# Reshaping a nanobody against the sulfur carrier protein ThiS

The nanobody covers a face of ThiS, a sulfur carrier protein from Bacillota, made of β-strands, neighbouring loops and the C-terminal tail. Hydrophobic side chains lie exposed there among acidic and basic ones.

Target sequence: MCMKVNGKERAVPAEGTVLALLKELGHDPQRVAVEKNGTIIPRAQFAEEKLTDADHLEVVCFVGGG

Starting nanobody: EVQLLESGGGEVQPGGSLRLSCAASGFTLSKYWMSWYRQAPGKQREWVSTISRRGGTLYAESVKGRFTISRDNAKNTLYLQMSSLRAEDTAVYYCAKHRGPDYDDYGGDESVYWGQGTLVTVKP

Predicted structure:
Amino acid sequence: MCMKVNGKERAVPAEGTVLALLKELGHDPQRVAVEKNGTIIPRAQFAEEKLTDADHLEVVCFVGGG
Amino acid sequence: EVQLLESGGGEVQPGGSLRLSCAASGFTLSKYWMSWYRQAPGKQREWVSTISRRGGTLYAESVKGRFTISRDNAKNTLYLQMSSLRAEDTAVYYCAKHRGPDYDDYGGDESVYWGQGTLVTVKP
Repeated sequence: MCMKVNGKERAVPAEGTVLALLKELGHDPQRVAVEKNGTIIPRAQFAEEKLTDADHLEVVCFVGGG
Repeated sequence: EVQLLESGGGEVQPGGSLRLSCAASGFTLSKYWMSWYRQAPGKQREWVSTISRRGGTLYAESVKGRFTISRDNAKNTLYLQMSSLRAEDTAVYYCAKHRGPDYDDYGGDESVYWGQGTLVTVKP
């Protein structure tokens, strides 16, 4: 069983954190929103927030300036 | 056919308040992440606020504590309540629909459908 990210199955990253997932996806942590199992994960917590094979994540990238 | 129609912009004094609306058609608003963006003259469009499908909210640091995103699912309408307005908030404000989690986001799928925008002018 794999976690789901934006409706697609994906293995939990070796480091097991939201930040590690964002790096694997090629996303800039400063320009994304992450919701895990219905709860928004603050950017300050990306490095510490753990992932499991049961998790459902939605990742949205912001467009525009900076 | 996805359509987003922003309204509620206008002129306001510093410290004033406005409520922006975004009437959505062609889709059920609550099934998607929805955002407000803004573009000041001569600047890049910037993210302002987002509401998730489950109602979680996020704000840019520049507006946190002053702006509130919300929605009325029965009216299929997104809102941005703006207060303590400042000159730097002057911009055209855009409603944006993100794609849902049941699609492949590969290829920069942070792209969104945009409305036509509504102008907010905060007087000097």

All structures and binding effects described here are computed, not measured. Numbering is sequential along each chain and follows no antibody scheme. Every replacement is in the nanobody and is made on the template, the best design so far.

At the start, Trp33 in CDR1 lies against the target's strands, CDR2 supplies partners for target Glu35 and Glu58, and CDR3 reaches target Asn6 and Lys8. Framework residues Trp47 and Tyr37 meet Phe62 and Val63 in the target's tail.

## Design 1

Pro101Gly + Glu110Gly, both in CDR3, leaves predicted binding about the same. Pro101 rests on target Asn6 and shares a backbone hydrogen bond with Gly7, whereas glycine only grazes Asn6. Position 110 loses its contacts with target Cys61 and Val63. These interactions appear dispensable, and the template is unchanged.

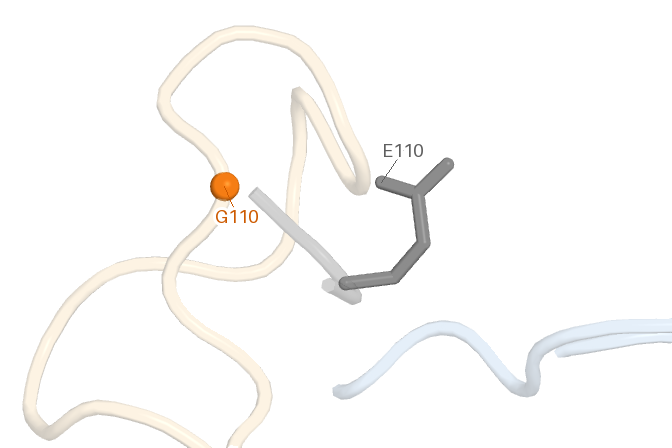
Glu110Gly, with the old binder overlaid on the new pose, the old side chain gray and the new residue orange; target residues, blue elsewhere, are too distant to draw. Throughout, dashed lines are the polar contacts of just the one model drawn; the text follows the consensus of the predictions, so the two can differ.

## Design 2

Leu58Asp + Asp105Tyr is predicted to strengthen binding. In CDR2, Leu58 lies against target Ala33 and Ile40; aspartate trades that contact for a salt bridge to target Arg43, which now also meets the nanobody's Trp47. In CDR3, Asp105 only skims the target, and tyrosine finds no lasting partner. The new charge pair is the likelier cause, though the replacements come together. Both enter the template.

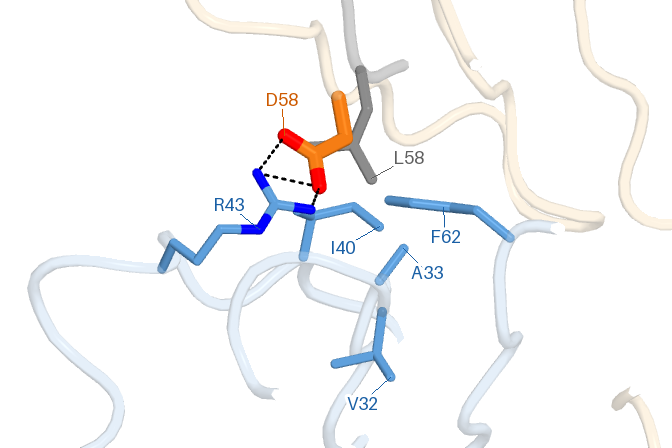
Leu58Asp beside target Ala33, Ile40 and Arg43.

## Design 3

Gly100Ser + Tyr106Asp in CDR3 is expected to make little difference. Neither glycine nor serine at 100 engages the target steadily. Tyr106 touches target Asn6, Val59 and Val60, and aspartate gives all of that up, so the contacts do not explain the tolerance. Neither replacement is kept.

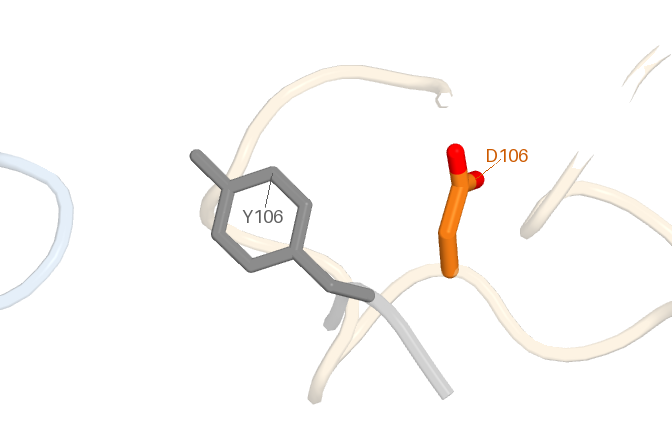
Tyr106Asp, with the old binder overlaid on the new pose and no target residue near enough to draw.

## Design 4

Trp33Leu is predicted to weaken binding greatly. The CDR1 tryptophan spreads across target Ala33, Glu35, Ile40, Glu58 and Val60, and hydrogen-bonds to Glu58. With leucine, the nanobody cannot be placed reliably, probably because the smaller side chain offers neither the broad ring nor its hydrogen-bond donor. Trp33 stays.

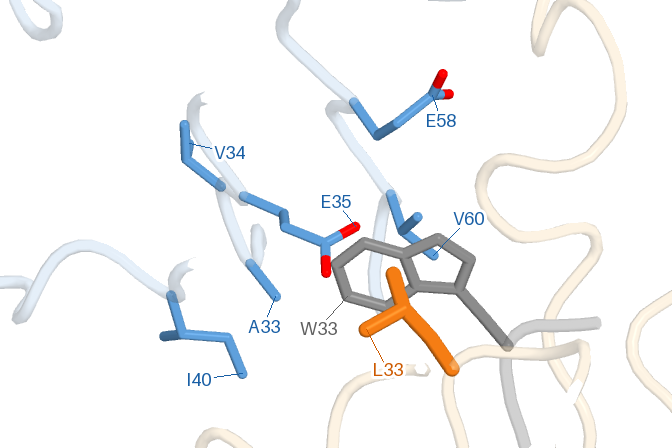
Trp33Leu among target Ala33, Glu35, Ile40, Glu58 and Val60.

## Design 5

Asp58Tyr + Asp104Asn is expected to hurt. Tyr58 covers target Ala33 and Ile40 and hydrogen-bonds to the backbone of Val34 and Ile41, but the bridge to Arg43 is gone. In CDR3, position 104 exchanges its salt bridge with target Lys8 for contact with Val60 and a backbone hydrogen bond to Cys61. Since the nanobody's Asp102 takes over the Lys8 pairing, losing the Arg43 bridge seems the likelier cost. The template stands.

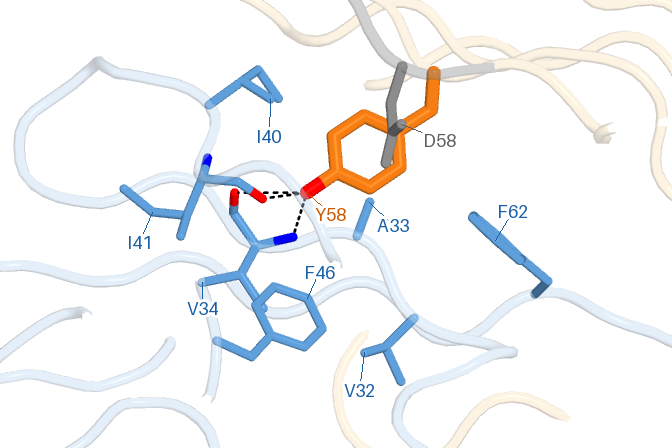
Asp58Tyr near target Ala33, Val34, Ile40 and Ile41.

## Design 6

Gly107Trp + Ser111Pro in CDR3 is expected to help. Gly107 only brushes target Cys61, while tryptophan reaches His27. Ser111 has no steady partner, whereas proline sits against target Val63 and may also stiffen the loop. Elsewhere in the nanobody, Gln44 gains a hydrogen bond to the backbone of target Gly65, Asp104 loses its bridge to target Lys8, and Val112 leaves target Val63. Both replacements are carried forward, with the credit unassigned.

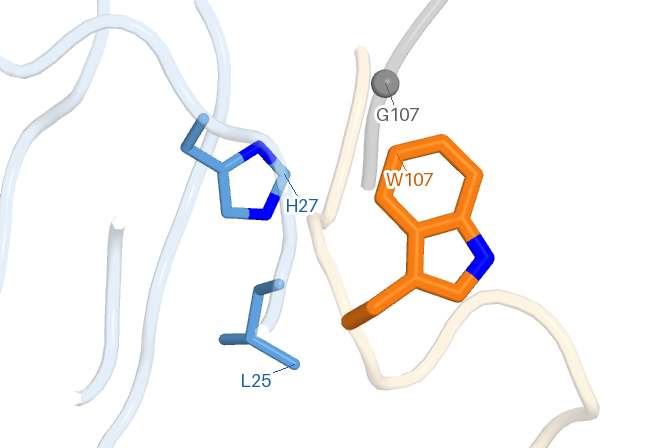
Gly107Trp near target Leu25 and His27, with the old binder overlaid on the new pose.

## Design 7

Asp109Tyr is predicted to strengthen binding. The CDR3 aspartate hardly reaches target Cys61. Tyrosine lies against target Asn6, Glu58 and Val60, and its backbone hydrogen-bonds to those of Val59 and Cys61, much as an adjoining strand would. The nanobody's Trp107 also gains target Val5 and Lys8, and its Thr50 meets target Phe62. A better-seated loop plausibly explains the gain, and Tyr109 joins the template.

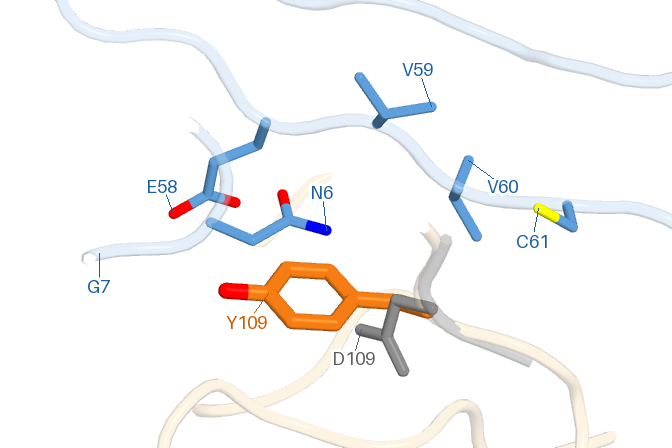
Asp109Tyr alongside target Asn6, Glu58, Val59, Val60 and Cys61.

## Design 8

With Arg54Glu + Asp58Asn in CDR2, predicted binding weakens sharply. Arg54 rests on target Gly38, while glutamate lies against target Glu35, bringing like charges together. Neutral Asn58 touches target Ile40 and loses the salt bridge to Arg43. Either electrostatic change could be responsible, and both replacements are dropped.

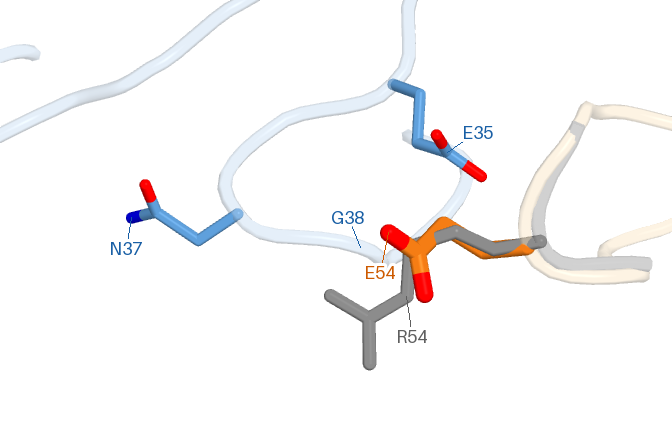
Arg54Glu next to target Glu35, Asn37 and Gly38.

## Design 9

Trp33Leu + Tyr105His is expected to hurt badly, and no dependable complex emerges. Tyr105 has no steady contact to lose, whereas Trp33 spans the target's strands. Trp33Leu alone does similar damage in design 4, so it probably accounts for this result too. The template is retained.

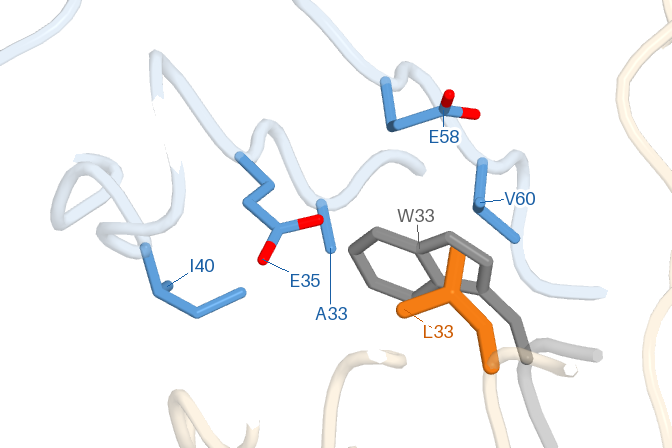
Trp33Leu facing target Ala33, Glu35, Ile40, Glu58 and Val60.

## Design 10

Arg53Asn + His98Trp is predicted to weaken binding severely. In the template, Arg53 of CDR2 forms a salt bridge with target Glu58, and His98 of CDR3 leans on target Val60. The variant's position on ThiS is uncertain. Lost charge pairing and crowding by the larger ring are both plausible causes, and neither replacement is kept.

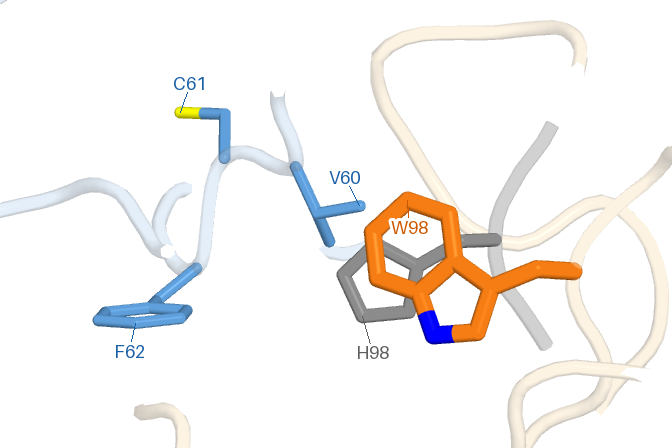
His98Trp beside target Val60, Cys61 and Phe62.

## Design 11

Trp107Gly + Tyr109Asp leaves predicted binding essentially unchanged. Trp107 contacts target Val5, Lys8, Arg10 and Leu25 and makes a backbone hydrogen bond to His27; glycine merely grazes His27. Asp109 keeps the contact with target Val60 and the backbone bond to Cys61, but loses the tyrosine's other partners. The nanobody's Pro101 and Tyr105 pick up target Asn6 and Lys8, which may compensate, though the contacts do not fully reconcile this result with design 7. The template keeps Trp107 and Tyr109.

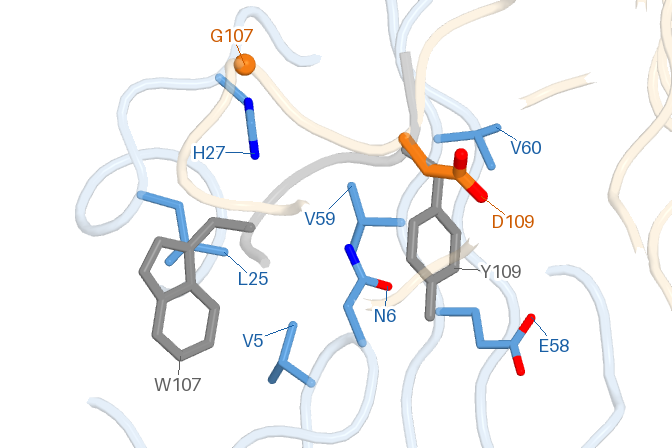
Trp107Gly + Tyr109Asp with target Val5, Asn6, Leu25, His27, Glu58 and Val60.

## Design 12

For Ser52His, the prediction is much weaker binding. The small CDR2 serine hydrogen-bonds to target Glu35, and with histidine no trustworthy binding mode is found. The ring is probably too bulky to reproduce that bond in the available space. Ser52 remains.

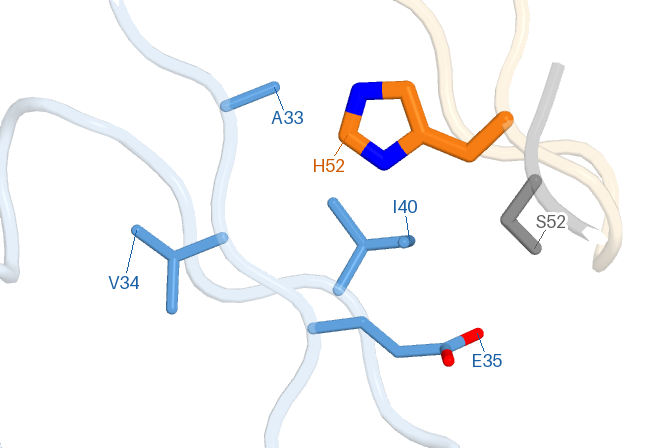
Ser52His near target Ala33, Val34, Glu35 and Ile40.

## Design 13

Asp58Leu + Trp107Gly is predicted to weaken binding. Leucine returns to target Ile40 at the expense of the Arg43 bridge. Gly107 keeps the backbone bond to target His27 but loses the ring's contacts, while the nanobody's Asp104 regains target Lys8. Because glycine at 107 is tolerated in design 11, suspicion falls mainly on position 58. The template does not change.

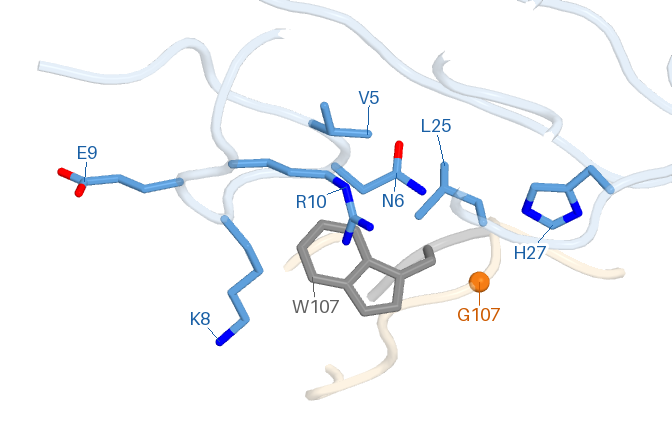
Trp107Gly amid target Val5, Lys8, Arg10, Leu25 and His27.

## Design 14

Thr50Ile + Tyr106Leu is expected to hurt. In CDR2, position 50 shifts from target Phe62 to Val60, and the nanobody's Tyr37 loses Phe62 too. Tyr106 makes a backbone hydrogen bond to target Asn6 and lies against Lys8, both of which leucine only skims. A looser hold on either the tail or this patch could be the cause, and the pair is discarded.

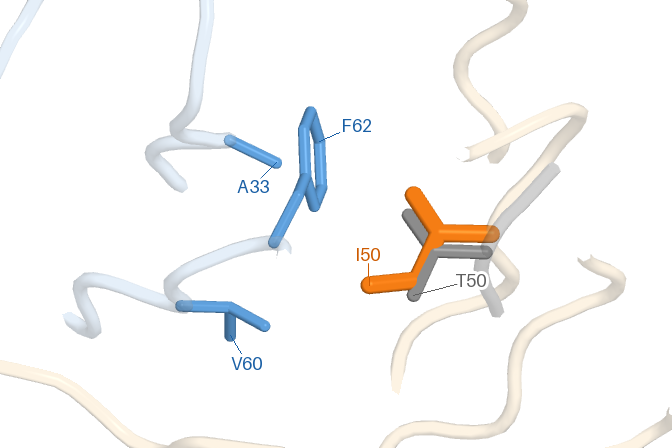
Thr50Ile with target Ala33, Val60 and Phe62.

## Design 15

Asp58Trp + His98Met is predicted to weaken binding substantially. Trp58 covers target Ala33 and Ile40 in place of the Arg43 bridge, while methionine preserves histidine's contact with target Val60. The nanobody's Trp33 loses target Ile40, and its Trp107 loses target Val5 and Lys8. The bulky ring may unsettle the interface as well as removing a charge, though a cost from Met98 cannot be excluded. The template stands.

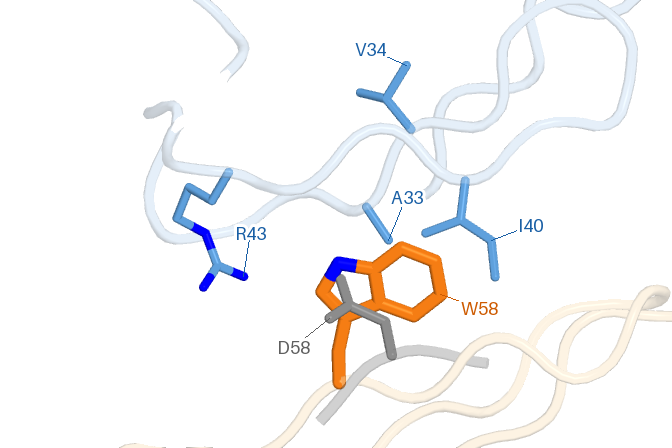
Asp58Trp beside target Ala33, Val34, Ile40 and Arg43.

## Design 16

Tyr105Asp is expected neither to help nor to hurt appreciably. Tyrosine has no stable partner, and aspartate forms a salt bridge with target Lys8, perhaps too exposed to water to add much. This reversal suggests that Asp58 supplies the gain in design 2. The template keeps Tyr105.

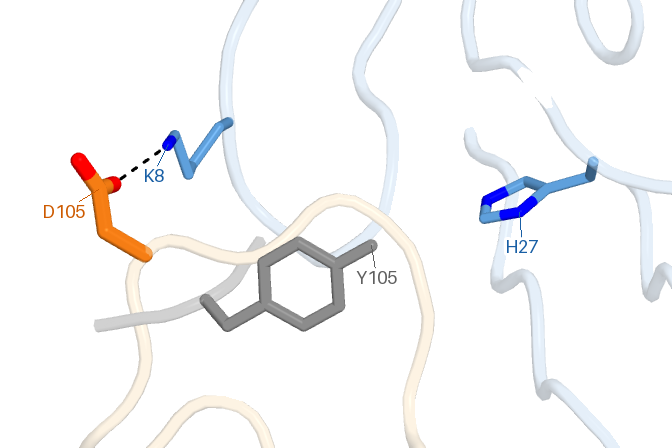
Tyr105Asp near target Lys8 and His27.

## What ThiS wants from a binder

The best overall is design 7, which carries Leu58Asp + Asp105Tyr + Gly107Trp + Asp109Tyr + Ser111Pro. It is predicted to bind far better than the starting nanobody, with a confidently modelled interface.

Final sequence: EVQLLESGGGEVQPGGSLRLSCAASGFTLSKYWMSWYRQAPGKQREWVSTISRRGGTDYAESVKGRFTISRDNAKNTLYLQMSSLRAEDTAVYYCAKHRGPDYDYYWGYEPVYWGQGTLVTVKP

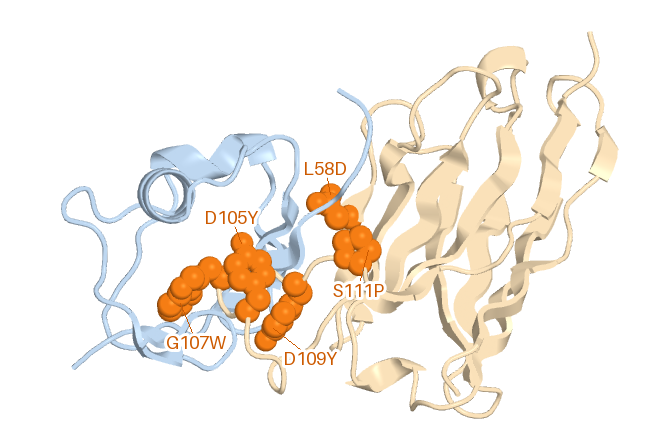
The final complex, with the target pale blue, the nanobody pale orange and the side chains that differ from the start as orange spheres.

The predictions favor tryptophan at nanobody position 33, covering the target's strands and bonding to its Glu58, and a small serine at 52 for target Glu35. They also favor aspartate at 58 opposite target Arg43: every design that removes it fares worse, although each carries a second replacement. Likewise on paired evidence only, they support keeping the nanobody's Arg53 and Arg54 near the target's glutamates, His98 on target Val60 and Thr50 on target Phe62.

CDR3 is more forgiving. The favored loop sets Pro111 on target Val63, Tyr109 along the target's last strand and Trp107 near target Leu25, yet those two aromatics can be reverted together at little predicted cost. The changes to avoid are shrinking position 33, enlarging 52, placing an acid beside target Glu35, and trading the salt bridge at 58 for hydrophobic contact.